# Shaping a nanobody against a JAB domain-containing protein

The starting design is a nanobody that lays its CDR3 loop across a largely hydrophobic face of a JAB domain-containing protein.

Target: MWKQEAEKHFQGCKPAEGCGLLAEKDGKEFFWPCKNLASHLDVEITFAIDPLDYAACEDSGAEVLAVIHSHVEGGAEPSEADKKNCRIFMLDWYIYSIQDDNWHYMETELC

Starting nanobody: QVQLQESGGGLVQAGGSLRLSCAASGNISSIEYMGWYRQAPGKERELVASITSSGRIEYADSVKGRFTISRDNAKNTVYLQMNSLKPEDTAVYYCAAILPVGGRPSDPTTAGLPYWGQGTQVTVSS

Structure prediction before any mutation:
């Protein structure tokens, strides 16, 4: 259910990578779409979550469970940077490959 | 753990000035984006000013010419100089940063996630 909403968001973000959050409120999980600010930064980076979208998610009373982003080209395998970010932010990580139409999941405790 | 701490808020009369500071502390490798946001009563949080690591700056239209953002990379600190303050500038002001930006330049995949401060109240009386 939330994966379908995420895939829809990611298709709309092309050619850029999309990003968002998996959130939970009242026992229900849902996808929280976020703007990718990577183009506004001066460094080469694949995605950066807009602080306003992250704050809006938490302000809604939801708990952020995971980071979700897309790879436009290439598979869903996490990069070394994705693994590092999973450890640093202590959040589960989901990657959707638009090219391969599949998902990869990393639990933060195993990153 | 990374923490952002705002300071410099307070009560000021219209036409006055305030300078806000936001210091980032903790295990920080780099900060690629720092920004000031505000939330007035009954309104949504909005961008006020932002600055990137290379010094690229954006301002909200409502503050252009009155507010100036700057940063001190050595101290991991961003400042907001607020001049010619108006009652409509009354809000809680929040600092946000995008960090860490992962990897070395040779790492093709990096991510930036935001961190938020707790906010500082600015009240402009008429």

Numbering is sequential along each chain and follows no antibody scheme. Binder Thr110 and Gly112 pair backbones with target Thr46, Phe47 and Ile49, while binder Ile98, Leu113 and Pro114 supply nonpolar packing. CDR2 gathers around target Asp42.

All structures here are computed, so every binding effect is a prediction, not a measurement. Each variant is compared with the baseline, the best design so far.

## Glutamate 32 to arginine, valine 101 to isoleucine

Q: Keep or toss, binding-wise?

A: Toss; predicted binding worsens. Ile101 reaches target Asn85, Ile88 and Phe89, but Arg32 lets go of target Leu41, and binder Arg56 loses its salt bridge to target Asp42. Those losses may outweigh the new packing.

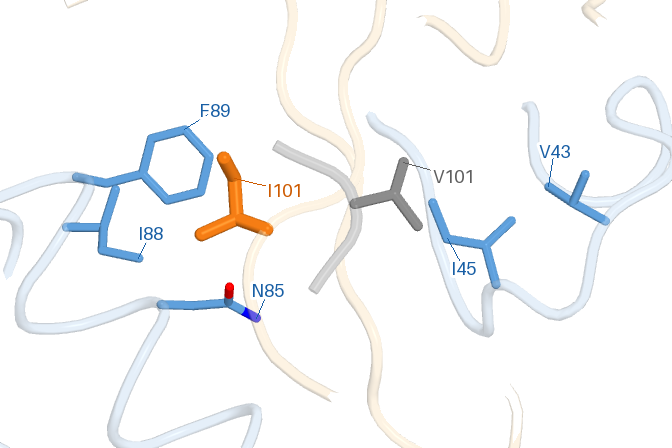
Valine 101 (old side chain, gray) to isoleucine (new, orange), with target Val43, Asn85, Ile88 and Phe89 (blue). Here and below, any dashes link polar atoms that lie close in one sampled model; some don't hold up in repeat predictions, and the text doesn't count them.

## Tyrosine 33 to arginine, arginine 56 to glycine, leucine 113 to isoleucine

Q: How does this trio look for binding?

A: Poor; modelled binding deteriorates. Arg33 still meets target Leu41, and Ile113 adds target Trp93. Gly56, however, gives up bonds to target His40 and Asp42, a plausible cause.

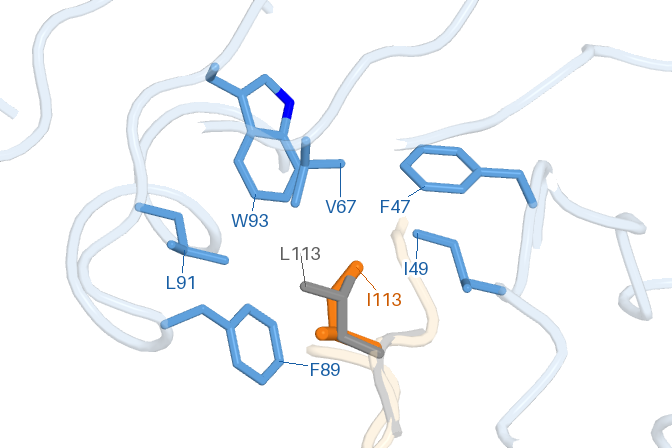
Leucine 113 to isoleucine, with target Val67, Phe89 and Trp93.

## Proline 108 to glutamine, threonine 109 to glutamine

Q: How would you describe the impact on binding?

A: Negligible, most likely, by prediction. Gln108 finds no lasting partner, while Gln109 adds a hydrogen bond to target Glu17 without evident benefit. The baseline stands.

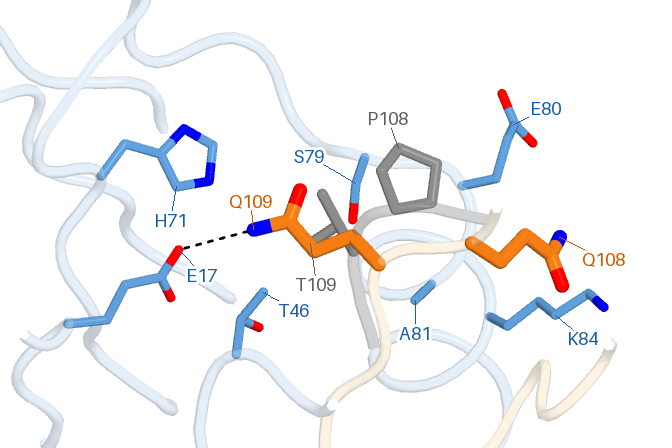
Both glutamine swaps, with target Glu17, Thr46 and Ser79.

## Glycine 103 to isoleucine, leucine 113 to tryptophan

Q: Is this variant an improvement or a regression?

A: A predicted regression. Ile103 holds nothing. Trp113 extends to target Ile49, Tyr54 and Leu91, yet binder Tyr37 leaves target Pro51, so the bulky ring may disturb the nanobody's seating.

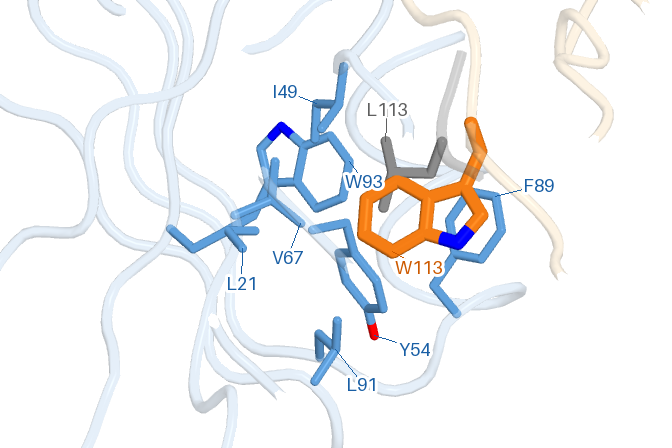
Leucine 113 to tryptophan, with target Ile49, Tyr54 and Leu91.

## Arginine 56 to glutamine, tyrosine 115 to proline

Q: Do we keep this pair or toss it?

A: Toss; predicted binding is far worse, and the nanobody cannot be placed reliably. Glutamine lacks the charge that paired with target Asp42, while proline removes the aromatic ring resting on target Phe89. Either could be responsible.

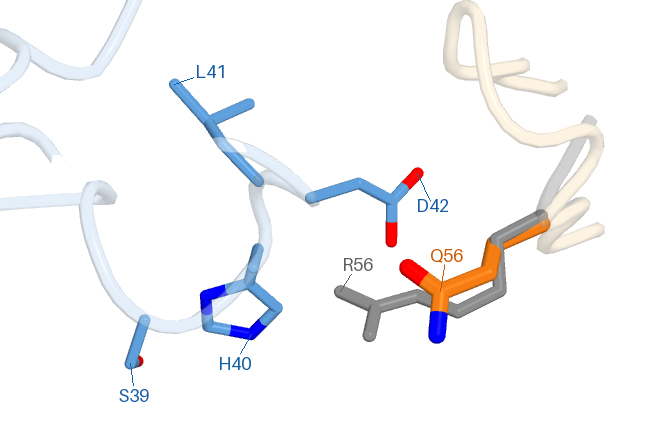
Arginine 56 to glutamine, overlaid on the baseline pose beside target His40 and Asp42.

## Glutamate 32 to isoleucine, serine 53 to isoleucine, leucine 99 to valine

Q: How do these swaps look?

A: Unremarkable, with computed binding about unchanged, so none is kept. Ile32 covers target Leu41 and Val43 as glutamate did, Ile53 only grazes the surface, and Val99 makes no stable contact.

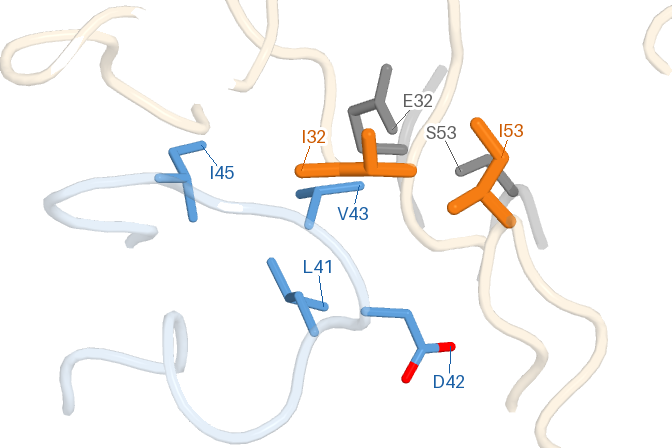
Glutamate 32 and serine 53 to isoleucine, with target Leu41, Asp42 and Val43.

## Isoleucine 98 to threonine, proline 114 to valine

Q: What impact would you expect?

A: Strongly negative, the prediction says, and no trustworthy pose emerges. Both original residues press against target Pro51, so added polarity or a looser loop may undo this hydrophobic centre.

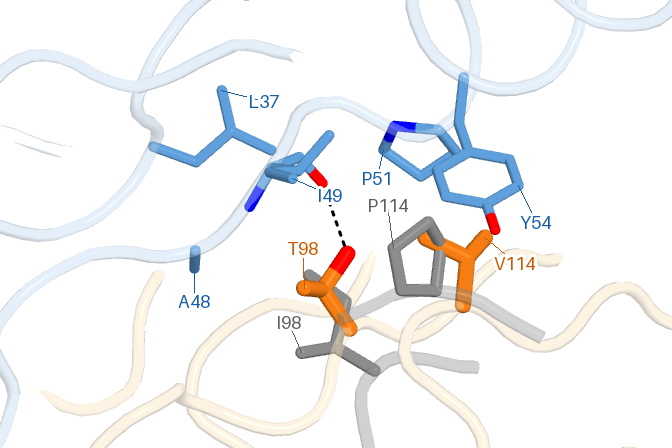
Isoleucine 98 to threonine and proline 114 to valine, with target Ala48, Pro51 and Tyr54.

## Serine 54 to arginine, tyrosine 115 to aspartate

Q: For binding, improvement or regression?

A: A regression, as modelled. Despite its complementary charge, Arg54 forms no salt bridge with target Asp42 and loses serine's side-chain hydrogen bond to it. Asp115 abandons target Phe89. Both losses may count.

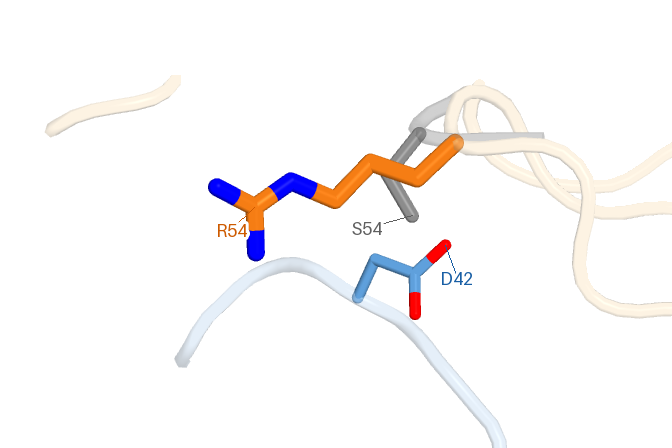
Serine 54 to arginine, with target Asp42.

## Threonine 110 to leucine, leucine 113 to isoleucine

Q: Keep or toss?

A: Toss; binding is expected to weaken. Leu110 preserves the backbone bonds to target Thr46, while Ile113 trades target Val67 for Trp93. These contacts do not clearly explain the decline.

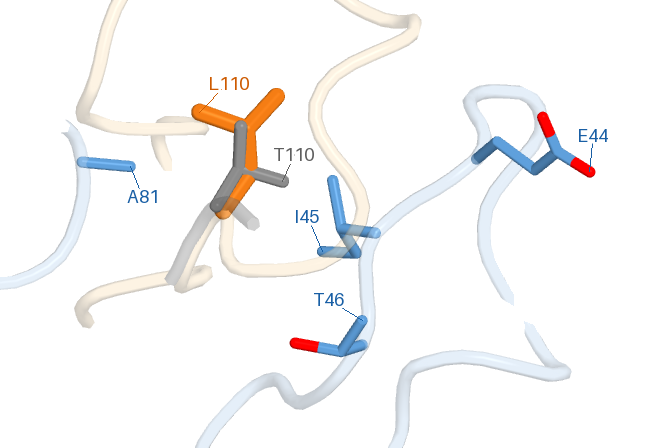
Threonine 110 to leucine, with target Ile45 and Thr46.

## Arginine 56 to tyrosine, leucine 113 to tryptophan

Q: How do two new aromatics look for binding?

A: Poor; predicted binding deteriorates. Tyr56 releases target His40 and Asp42. Trp113 again packs broadly while binder Tyr37 loses target Pro51, suggesting that extra bulk here has a cost elsewhere.

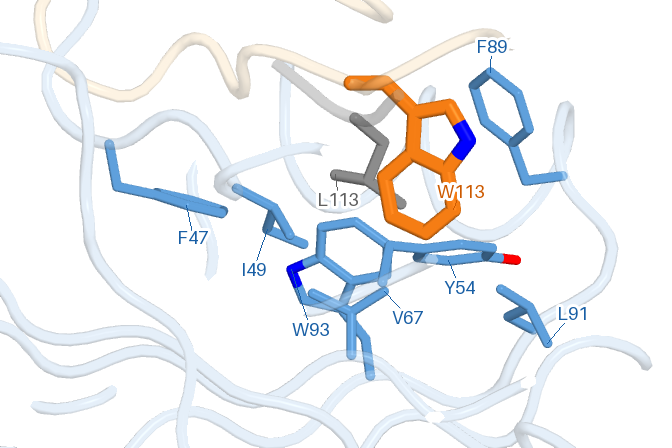
Leucine 113 to tryptophan, with target Tyr54, Val67 and Phe89.

## Glycine 55 to asparagine, leucine 99 to isoleucine, aspartate 107 to alanine

Q: How would you describe their impact?

A: Probably negligible, as computed, so the baseline holds. None of these positions grips the target before or after, which may explain their tolerance.

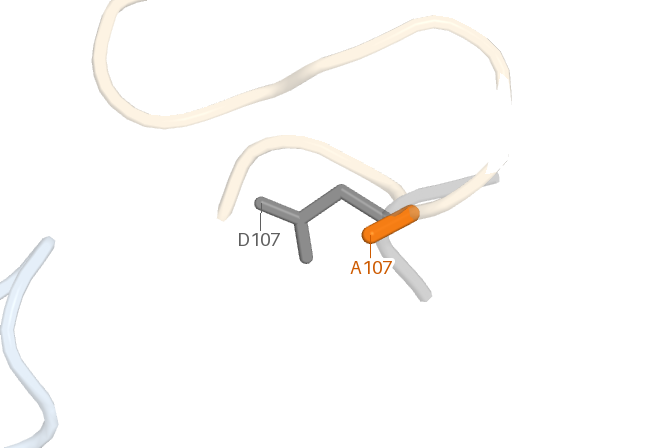
Aspartate 107 to alanine, with the old binder overlaid on the new pose and no target residue near enough to draw.

## Isoleucine 98 to arginine, proline 114 to leucine

Q: An improvement on the baseline, or a regression?

A: A large predicted regression, leaving the binding pose uncertain. Arginine would bring charge to the nonpolar patch at target Ala48 and Pro51, and leucine would sacrifice proline's compact rigidity.

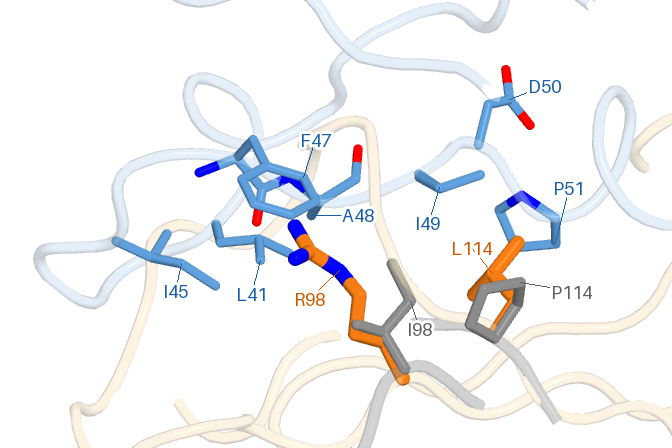
Isoleucine 98 to arginine and proline 114 to leucine, overlaid on the baseline pose beside target Ala48, Ile49 and Pro51.

## Serine 54 to glutamate, proline 114 to threonine

Q: Would you keep or toss these?

A: Toss; modelled binding worsens sharply. Glu54 puts negative charge beside target Asp42, probably repelling it. Thr114 hydrogen-bonds to the target's backbone but loses packing against target Ile49 and Tyr54. The two effects cannot be separated.

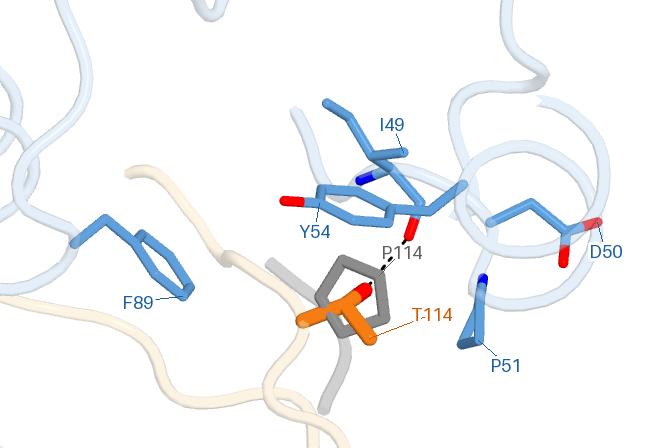
Proline 114 to threonine, with target Ile49, Pro51 and Tyr54.

## Proline 100 to valine, threonine 109 to aspartate, alanine 111 to glycine

Q: How does this CDR3 variant look?

A: Promising: predicted binding improves, and all three swaps enter the baseline. Yet Val100 leaves target Ile88 and Phe89, Asp109 leaves target Ser79, and Gly111 merely brushes target Phe47, where alanine packed. Binder Arg45 gains target Ala55, but the contacts hardly explain the result; perhaps the loop settles more easily.

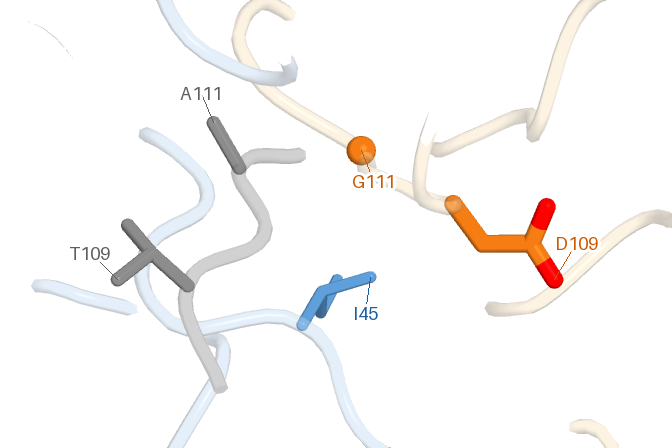
Threonine 109 to aspartate and alanine 111 to glycine near target Ile45, with the old binder overlaid on the new pose.

## Serine 54 to glycine, leucine 99 to valine

Q: What is the likely impact on binding?

A: Positive, by prediction, and both swaps carry forward. Gly54 bonds to target Asp42 through its backbone where serine used its side chain, while position 99 stays unengaged. Elsewhere, binder Pro108 gains a backbone hydrogen bond to target Lys84. Glycine may suit the CDR2 turn, though it is not tested alone.

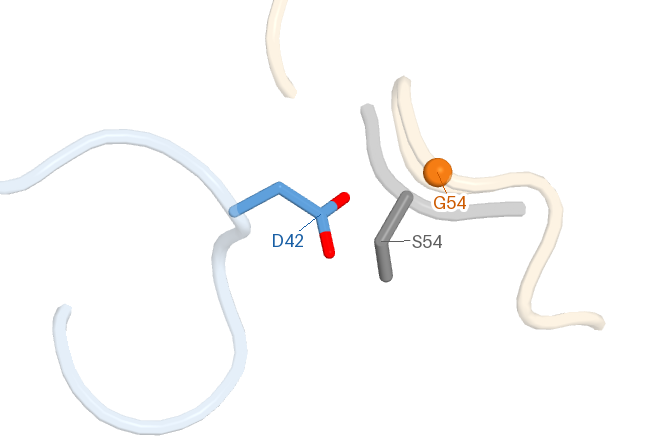
Serine 54 to glycine, with target Asp42.

## Proline 108 to tryptophan, leucine 113 to serine

Q: Is this an improvement or a regression?

A: A computed regression. Trp108 exchanges target Glu80, Ala81 and Lys84 for Glu44. Small, polar Ser113 retains target Phe89 but loses Tyr54, Val67 and Trp93, probably leaving that hydrophobic pocket underfilled.

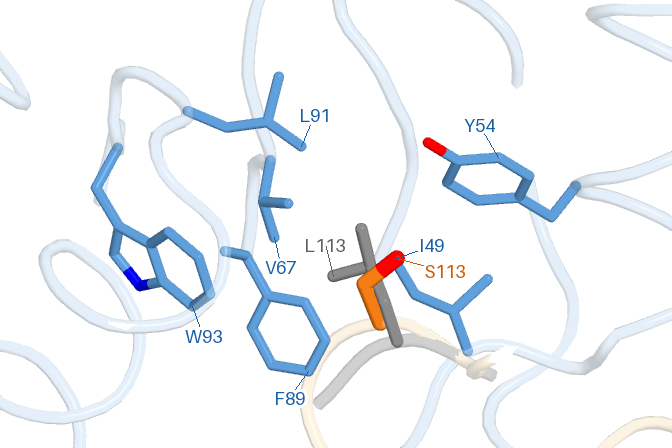
Leucine 113 to serine, with target Tyr54, Val67, Phe89 and Trp93.

## Tyrosine 33 to glutamate, threonine 110 to glycine

Q: Binding-wise, keep or toss?

A: Keep both; predicted binding improves. Glu33 retains target Leu41 but drops Leu37. In the current baseline, Thr110 has shifted onto target Ala81, Lys84 and Asn85. Gly110 restores backbone pairing with target Thr46, while binder Val99 and Val100 gain packing, suggesting a better-seated loop.

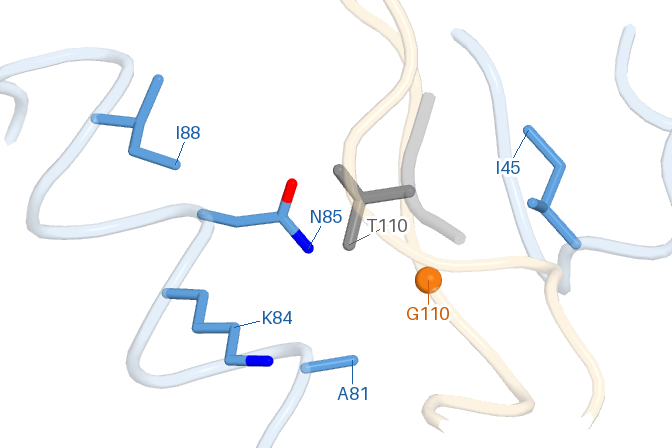
Threonine 110 to glycine, with target Ile45, Ala81, Lys84 and Asn85.

## What this target wants

That last variant is the best overall, with a confidently modelled interface and far better predicted binding than the start. It carries Glu33, Gly54, Val99, Val100, Asp109, Gly110 and Gly111.

Final nanobody: QVQLQESGGGLVQAGGSLRLSCAASGNISSIEEMGWYRQAPGKERELVASITSGGRIEYADSVKGRFTISRDNAKNTVYLQMNSLKPEDTAVYYCAAIVVVGGRPSDPDGGGLPYWGQGTQVTVSS

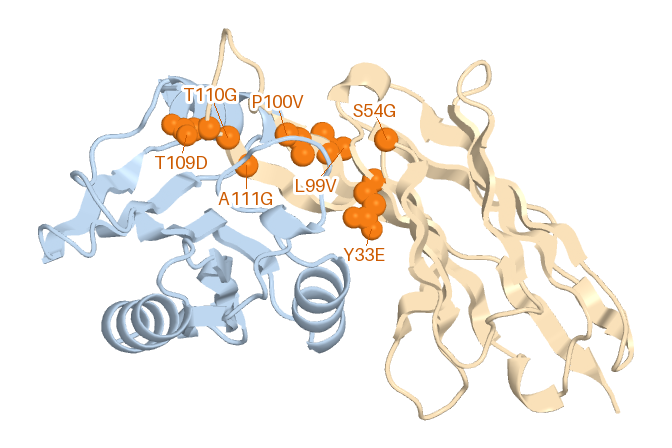
The final complex, with the target pale blue, the binder pale orange and side chains changed from the start as orange spheres.

The predictions favor a nonpolar core: binder Ile98 and Pro114, supported by Tyr37 and Trp116, around target Pro51. They also favor a medium-sized leucine at binder position 113, against target Val67, Phe89 and Trp93, and an aromatic at binder position 115.

Around that core, the favored binder pairs the backbone of Gly110 and Gly112 with target Thr46, Phe47 and Ile49. It keeps position 54 small and preserves salt bridges from Arg56 to target Asp42 and from Arg45 to target Asp59. Every improving variant introduces a glycine, hinting that loop fit matters more than added bulk.

The predictions argue against replacing binder Arg56, Pro114 or Tyr115, making position 98 polar, charging position 54, or making position 113 much larger or smaller. Because the swaps come in groups, each of these preferences remains an inference.